# A nanobody against a Bacteroidota thioesterase

A phenylalanine sits in a loop of this Bacteroidota thioesterase, a large hydrophobic ring in a run of histidine, threonine, serine and lysine. Together with a nearby helix and the end of the chain, that loop forms the site our nanobody faces.

Target sequence: MSSLKQLFPATFQFTCQLLVRITDINYGGHVGNDRLLVFAHEARIQFLQHYGFTEMELDQTSLMLTKATLEIRKELFFGDQLTIAVHALHFTSKGFDLLYKIEKTEKEQSILAAIVLTTMLCYDYKNKKVALLPERVLQRLSV

Starting nanobody: QVQLQESGGGLVQPGGSLRLSCAASGTSVENAYMGWYRQAPGKERELVASINDEDKAHYAESVEGRFTISRDNVKNTLYLQMNSLKPEDTAMYYCRDFSRNSWGQGTQVTVSS

A model of the two together, with the target as the first chain:
């Protein structure tokens, strides 16, 4: 099984910052694995906004998450400062994947903590059917 | 390792035709979302044609009706047929696989008298 790290582009097209909060911490004293998807979701919203979209307004269609894969490398703790880099790839007629590189800064070093891949489907919620990826979305997100 | 190799560029007179080829290895052109970009001197790279995994093609307004994108799954090759060429079509042309986020190295097309 190959690592998601093999999908890393030379340069990620977007980054954002998040702070690990006390509500992210499980009973074992570190970030729960489920919280990685919450971090990815926050980053996805900011990524889409940066390119002029939202999950509900992706050029006359909407975006639905259908699959998520997590690679967990390091534990995260309360107060950790996260940098999340986001990149769109694997475009099809019906959607694309988003790749999330989650790093923490520790003593002036960036440490890879997790990699997330989400499969995003263009969806028409009103008519309850899969929608086509708009050409404008392809052009704006495929850098 | 995915590789895309363009060929078929060259010097052609206005009104002429060229067919660009993009040979793929390490991946399949079948059912892939692929396209052709071009970059003229001093300009940003632009998408001129795409073909999605359902064989639906889209074209930039500047080339619609003159260019045709297609693929040959047996030869694992993407094509761009360029007819009625104009001097403003002069550019380096690049093949891209949006499914694998891969680029070719480009082939030069020059349209001049």
């Amino acid at each position: 099984m190959s690592s998601l790290k093999q999908l890393f582009p030379a340069t990620f097209q977007f980054t954002c910052q998040l702070l690990v909060r006390i509500t992210d911490i499980n009973y074992g004293g570190h970030v729960g694995n489920d919280r990685l998807l919450v971090f990815a979701h926050e980053a996805r919203i900011q990524f889409l906004q940066h390119y002029g979209f939202t999950e509900m307004e992706l050029d006359q269609t909407s975006l639905m998450l259908t699959k998520a894969t997590l690679e967990i490398r390091k534990e995260l703790f309360f107060g950790d400062q996260l940098t999340i880099a986001v990149h769109a790839l694997h475009f099809t007629s019906k959607g694309f994947d988003l790749l999330y590189k989650i790093e923490k800064t520790e003593k002036e070093q960036s440490i890879l903590a997790a990699i997330v891949l989400t499969t995003m489907l263009c969806y028409d919620y009103k008519n309850k059917k899969v929608a086509l990826l708009p050409e404008r979305v392809l052009q704006r997100l495929s850098v | 390792q995915v590789q895309l190799q363009e060929s078929g560029g060259g010097l052609v007179q206005p009104g002429g035709s060229l067919r660009l080829s993009c040979a793929a290895s390490g991946t399949s052109v079948e059912n892939a979302y692929m396209g052709w970009y071009r970059q003229a001197p001093g300009k940003e790279r632009e998408l001129v044609a795409s073909i999605n995994d359902e064989d639906k093609a889209h074209y930039a307004e500047s080339v619609e009706g003159r260019f045709t994108i297609s693929r040959d799954n047996v030869k694992n090759t993407l094509y761009l047929q360029m007819n009625s060429l104009k001097p403003e079509d002069t550019a380096m042309y690049y093949c891209r696989d949006f499914s694998r986020n891969s680029w070719g190295q480009g082939t030069q097309v020059t349209v001049s008298s």

All structures and changes in binding here come from computation, not experiment. Residues are numbered sequentially along each chain, without an antibody numbering scheme.

In the starting model, the binder's Tyr33 in CDR1 and Phe98 in CDR3 both meet that target phenylalanine, Phe91, and the helix residue Leu138. CDR2 lies along the target's Ser93, while the binder's Arg96 reaches the target's C-terminus.

## CDR2, CDR3 and the target loop

Trial 1. The binder's Glu54 touches target Ser93 and forms a salt bridge with Lys94, while its Ser99 hydrogen-bonds to the backbone of Phe91. What happens when both become aromatic, with Glu54Tyr and Ser99Trp?

Prediction: The modelled interface deteriorates sharply, leaving no reliable binding pose, and the starting design remains the incumbent, our best so far. The lost charge pair or the bulk of tryptophan could be responsible.

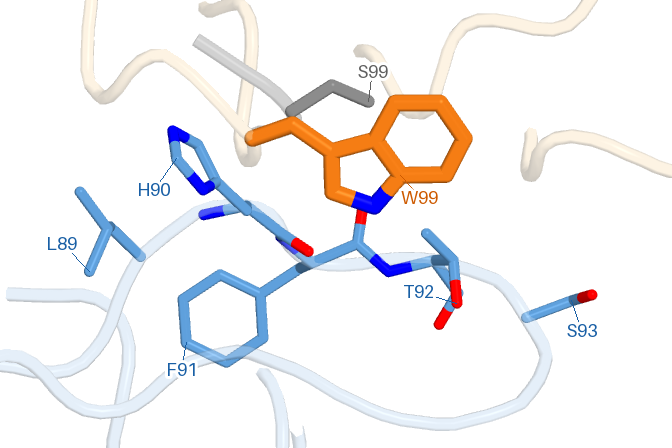
Ser99Trp overlaid on the earlier pose, with the old side chain gray, the new one orange and target residues Leu89 to Ser93 blue. These views use one predicted model apiece and draw its polar contacts as dashes; the text counts only contacts that most of the models share.

Trial 2. The binder's Lys56 has no steady target contact, its Arg96 hydrogen-bonds to the backbones of target Ser142 and Val143, and its Ser99 to that of Phe91. How do Lys56Gly, Arg96Thr and Ser99Tyr fare together?

Prediction: The variant outperforms in silico and becomes the incumbent. Tyr99 rests against target His90 and Thr92 and forms a backbone-to-backbone hydrogen bond with His90, while the binder's Asn101 now reaches target Ala88 and Leu89. Neither Gly56 nor Thr96 holds a contact, so a ring lying along the loop is a plausible source of the gain, though its effect is not isolated.

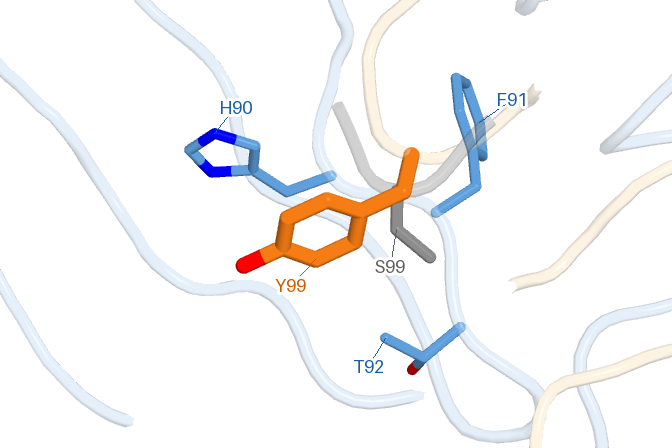
Ser99Tyr beside target His90, Phe91 and Thr92.

## The rings around target Phe91

Trial 3. The binder's Tyr33 lies against target Phe91, Thr92 and Leu138, and its Tyr99 against His90 and Thr92. What follows from Tyr33Lys and Tyr99Leu?

Prediction: Binding is predicted to be much weaker, and the nanobody cannot be placed with confidence. Lysine would bring a charge to a largely hydrophobic patch, and leucine lacks a flat ring face, so either may contribute.

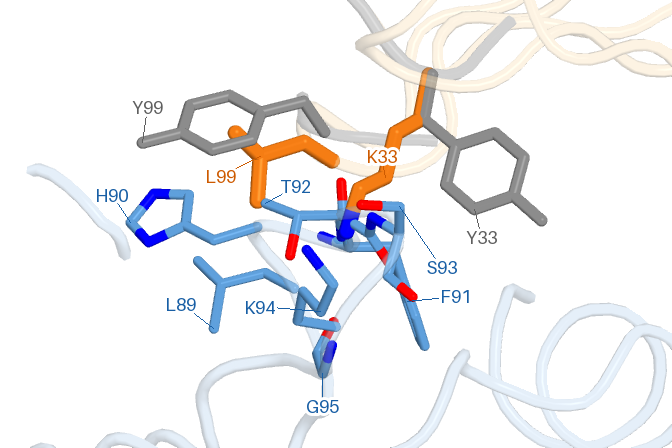
Tyr33Lys and Tyr99Leu overlaid on the earlier pose, with target residues Leu89 to Gly95.

Trial 4. The binder's Phe98 pairs its backbone with target Phe91 and touches Phe91, Leu138 and Ser142. Next door, Tyr99 pairs with His90. What do Phe98Gly and Tyr99Phe do?

Prediction: They are expected to destabilize the complex severely, and no clear pose emerges. Position 99 loses only a hydroxyl, so suspicion falls mainly on glycine, which removes a ring and loosens the paired backbone.

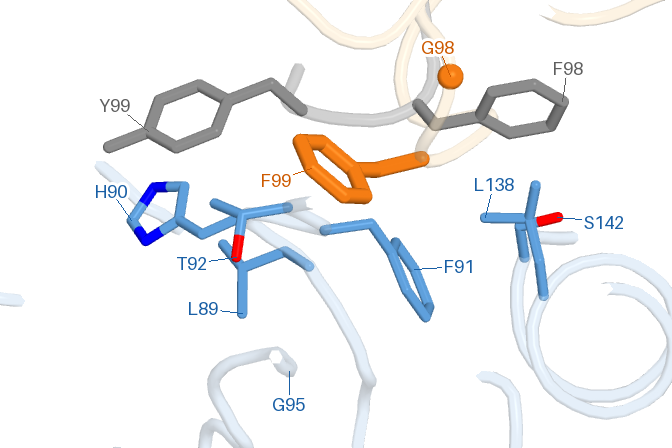
Phe98Gly and Tyr99Phe overlaid on the earlier pose, near target His90, Phe91, Leu138 and Ser142.

Trial 5. The binder's Tyr33 and Phe98 share target Phe91 and Leu138, and its Tyr99 covers His90. How does the design respond to Tyr33Leu, Phe98Ile and Tyr99Lys?

Prediction: It underperforms badly in silico, with no trustworthy pose. Hydrophobicity alone may not replace the shape of the rings, although the lysine clouds that reading.

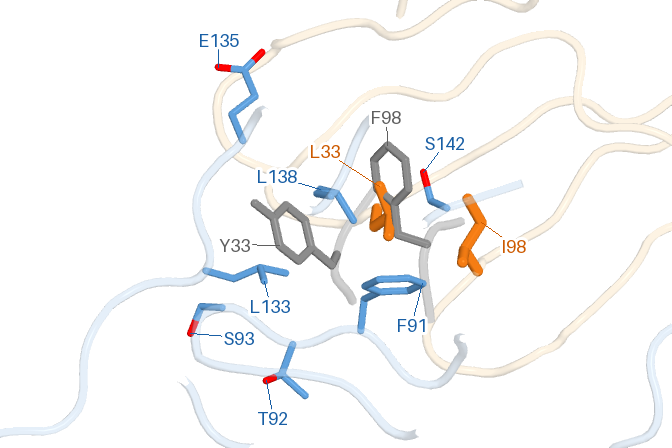
Tyr33Leu and Phe98Ile near target Phe91, Thr92, Glu135 and Leu138.

Trial 6. Take the same binder rings on target Phe91 and Leu138, along with the salt bridge from Glu54 to target Lys94. What comes of Tyr33Gly, Glu54Ala and Phe98Ala?

Prediction: Modelled binding is far weaker, and the placement is uncertain. Side chains are cut back in all three CDRs, probably leaving too little surface to fit the site.

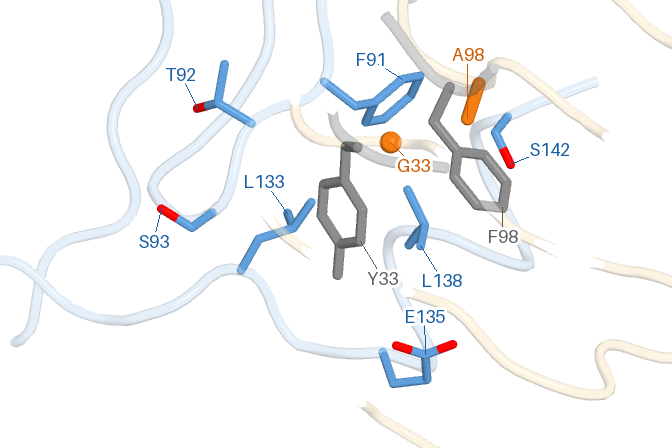
Tyr33Gly and Phe98Ala overlaid on the earlier pose, near target Phe91, Leu138 and Ser142.

Trial 7. The binder's Asp53 touches target Thr92 and hydrogen-bonds to the side chain and backbone of Ser93, while its Phe98 and Tyr99 run alongside Phe91 and His90. What about Asp53Phe, Phe98Leu and Tyr99Leu?

Prediction: The modelled interface deteriorates greatly and loses its defined pose. A phenylalanine side chain cannot accept aspartate's hydrogen bonds, and the leucines may fit the loop less well than rings do.

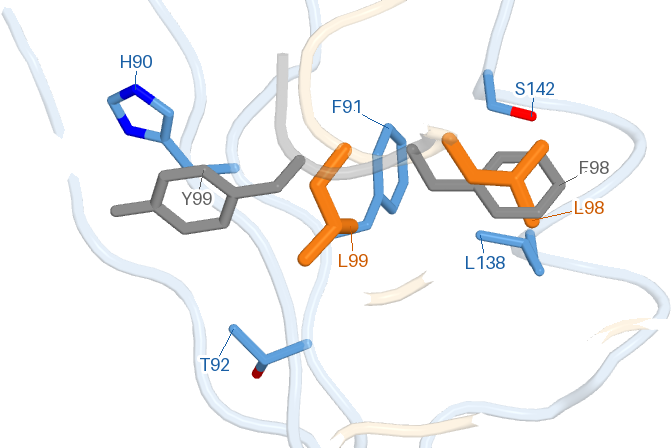
Phe98Leu and Tyr99Leu overlaid on the earlier pose, near target His90, Phe91 and Leu138.

Trial 8. Return to the binder's Tyr33, on target Phe91, Thr92 and Leu138. What does Tyr33Trp do by itself?

Prediction: This single substitution is predicted to destabilize the complex greatly, with no convincing pose left. Aromatic character is evidently not enough here, perhaps because the larger indole cannot fit between loop and helix.

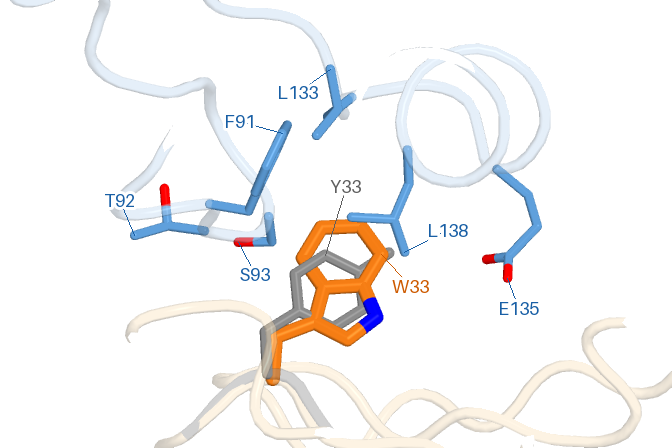
Tyr33Trp among target Phe91, Thr92, Glu135 and Leu138.

## The edges of the interface

Trial 9. The incumbent is still the design from trial 2, whose Ala32 in CDR1 makes no lasting contact with the target. What is the effect of Ala32Thr?

Prediction: Computed binding is stronger, and Thr32 is carried forward. It has no steady target contact either, so the contacts do not explain the gain.

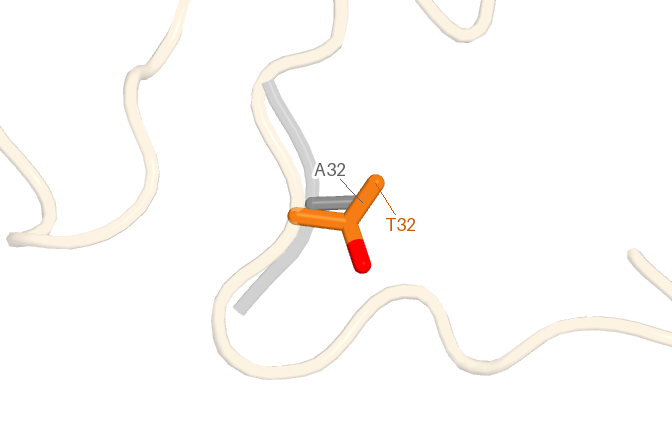
Ala32Thr, with no target residue near enough to be drawn.

Trial 10. The binder's Asn101 hydrogen-bonds to target His87 and the backbone of Ala88, and touches Leu89. Its Asp53 hydrogen-bonds to Ser93. Where do Asp53Ser and Asn101Leu take us?

Prediction: The variant underperforms by a wide margin in silico and finds no dependable pose. Serine may be too short to reproduce aspartate's bonds, and leucine's side chain can make none of asparagine's.

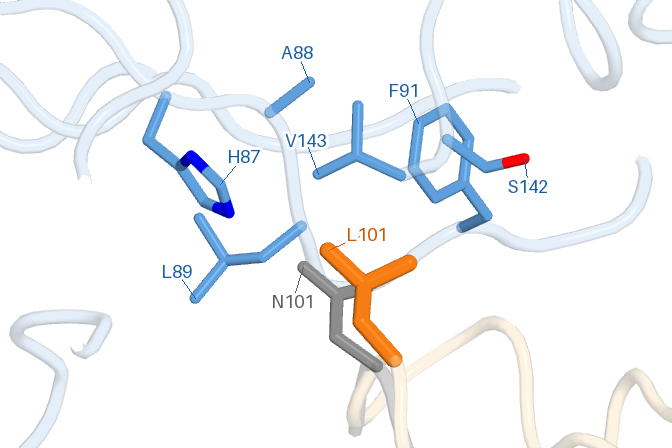
Asn101Leu overlaid on the earlier pose, near target His87, Ala88 and Leu89.

Trial 11. The binder's Thr96 has no steady partner, while its Asn101 meets target His87, Ala88 and Leu89. What happens with Thr96Arg and Asn101Ser?

Prediction: The modelled interface improves, giving a new incumbent. The restored Arg96 touches target Ser142 and hydrogen-bonds to its backbone, whereas Ser101 only grazes Leu89. Arginine's reach plausibly helps, though the two effects are not separated. Asn101's hydrogen bonds appear dispensable, which suggests that trial 10 suffered from losing Asp53 or from leucine itself.

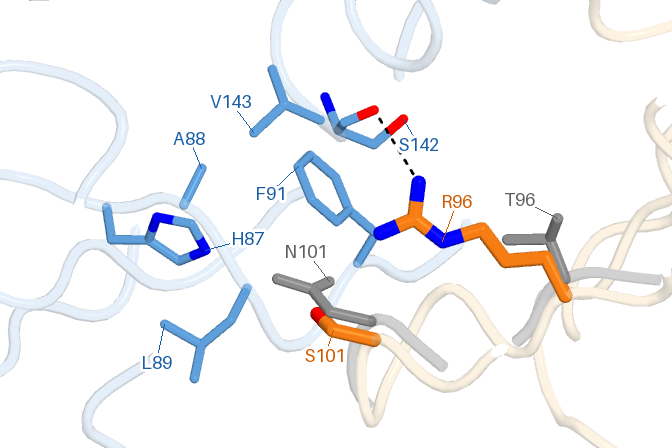
Thr96Arg and Asn101Ser near target His87, Leu89, Ser142 and Val143.

## Across the loop, helix and C-terminus

Trial 12. The binder's Asp53, Arg96 and Tyr99 hydrogen-bond to target Ser93, Ser142 and His90, respectively. How do Asp53Arg, Arg96Met and Tyr99Thr fare?

Prediction: Binding is expected to be much weaker, and the pose is unresolved. Reversing the charge at position 53 near target Lys94 may be costly, as may giving up arginine's hydrogen bond and tyrosine's ring.

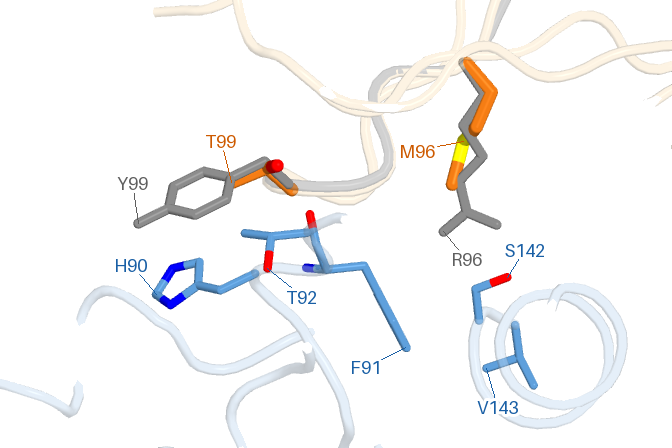
Arg96Met and Tyr99Thr overlaid on the earlier pose, near target His90, Thr92, Ser142 and Val143.

Trial 13. The binder's Glu54 pairs with target Lys94, its His58 touches Glu135, and its Phe98 ring lies on Leu138 and Ser142. What results from Glu54Thr, His58Gly and Phe98Trp?

Prediction: The modelled interface deteriorates steeply, with no credible placement. Tryptophan may crowd the helix while CDR2 loses its salt bridge, but the blame cannot be apportioned.

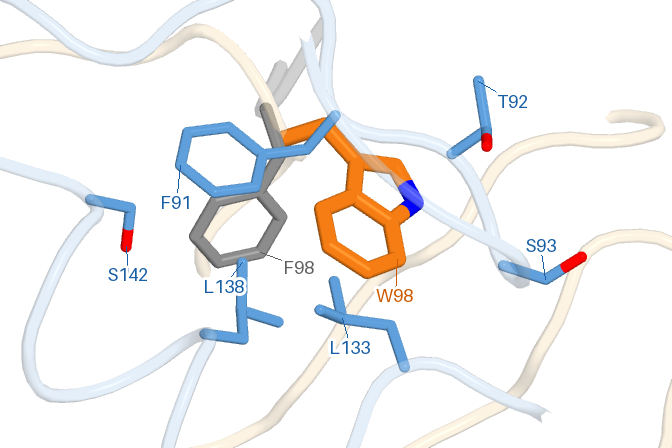
Phe98Trp near target Phe91, Leu138 and Ser142.

Trial 14. In the incumbent, Tyr33 touches target Phe91, Thr92, Ser93 and Leu138, and hydrogen-bonds to Glu135. What does Tyr33Val alone do?

Prediction: It underperforms heavily in silico, although a pose survives. Val33 still meets Thr92 and Leu138 but misses Phe91, Ser93 and Glu135. The binder's Asp53 gains a hydrogen bond from its backbone to Ser93 yet loses its contact with Thr92, and Glu54 no longer rests on Ser93. With trial 8, this suggests that tyrosine's length and hydroxyl suit a space that valine underfills and tryptophan fits poorly.

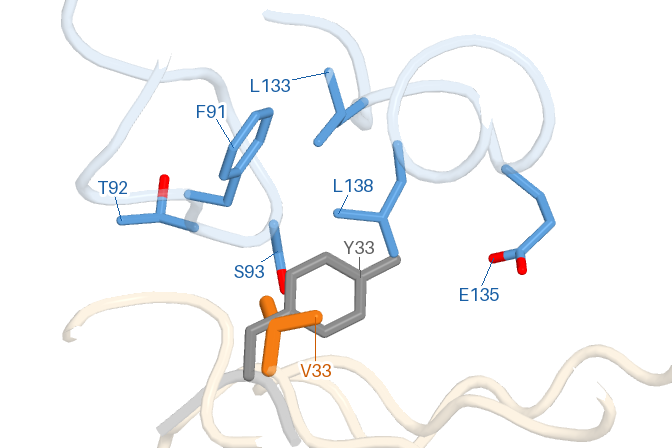
Tyr33Val among target Phe91, Thr92, Ser93, Glu135 and Leu138.

Trial 15. The binder's His58 lies against target Glu135 on the helix. What does His58Lys change?

Prediction: Modelled binding is essentially unchanged, and the incumbent keeps His58. Lys58 touches Glu135 without forming a salt bridge, and the binder's Arg96 loses its packing against Ser142. A flexible, probably solvated lysine may gain little from an opposite charge nearby.

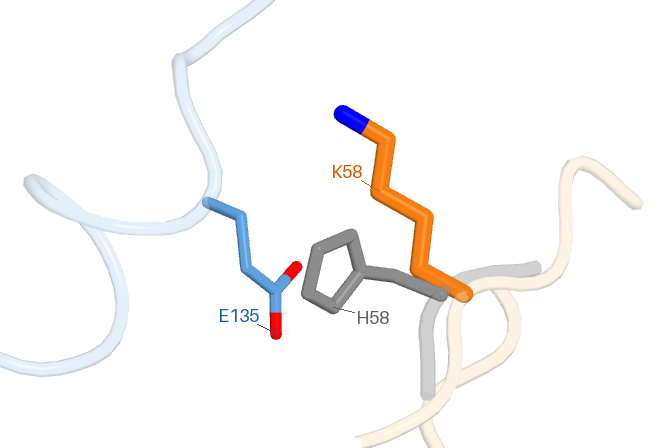
His58Lys beside target Glu135.

Trial 16. The binder's Asn52 touches target Ser93, its Arg96 bonds to Ser142, and its Tyr99 covers His90 and Thr92. What follows from Asn52Ser, Arg96Met and Tyr99Val?

Prediction: Together they are predicted to destabilize the complex substantially, so the incumbent stands. Ser52 only brushes Ser93, and Met96 scarcely reaches Val143. Val99 keeps its backbone bond and contact with His90 but loses Thr92, and Tyr33 loses its bond to Glu135. New hydrogen bonds from the binder's Glu54 to Ser93 and its Trp103 to Val143 do not compensate. Backbone pairing seems insufficient when the side chains around it fit less closely.

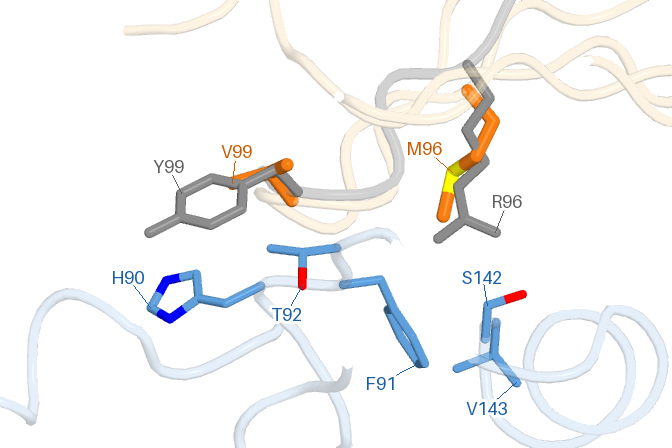
Arg96Met and Tyr99Val near target His90, Thr92, Ser142 and Val143.

## The whole interface

The best design overall comes from trial 11, with predicted binding far stronger than at the start. It carries Ala32Thr, Lys56Gly, Ser99Tyr and Asn101Ser, with position 96 back to its original arginine.

Final nanobody: QVQLQESGGGLVQPGGSLRLSCAASGTSVENTYMGWYRQAPGKERELVASINDEDGAHYAESVEGRFTISRDNVKNTLYLQMNSLKPEDTAMYYCRDFYRSSWGQGTQVTVSS

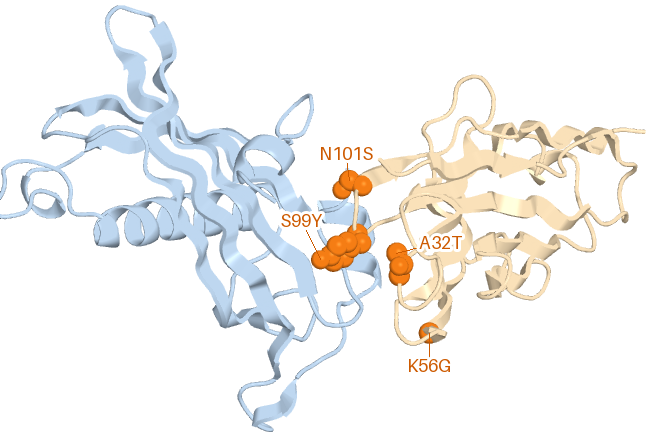
The final complex, with the target pale blue, the binder pale orange and side chains that differ from the start as orange spheres.

So what does this target want from a binder? The predictions favor an aromatic core: Tyr33 spanning the target's Phe91 loop and helix, Phe98 against Leu138 and Ser142, and Tyr99 over His90 and Thr92, with the last two pairing their backbones with the loop. The evidence is cleanest for Tyr33, since positions 98 and 99 change only alongside other substitutions.

Around that core, they favor polar partners: the binder's Asp53 for target Ser93, Glu54 for Lys94 and Arg96 for the backbone of Ser142, all inferred from combined substitutions. Threonine is preferred to alanine at binder position 32 for reasons that remain unclear, position 58 accepts histidine or lysine, and small residues are accommodated at 56 and 101.

They argue against swapping Tyr33 for a larger ring or a short aliphatic side chain, and against combinations that remove or enlarge the CDR3 rings or strip the acidic residues Asp53 and Glu54 from CDR2.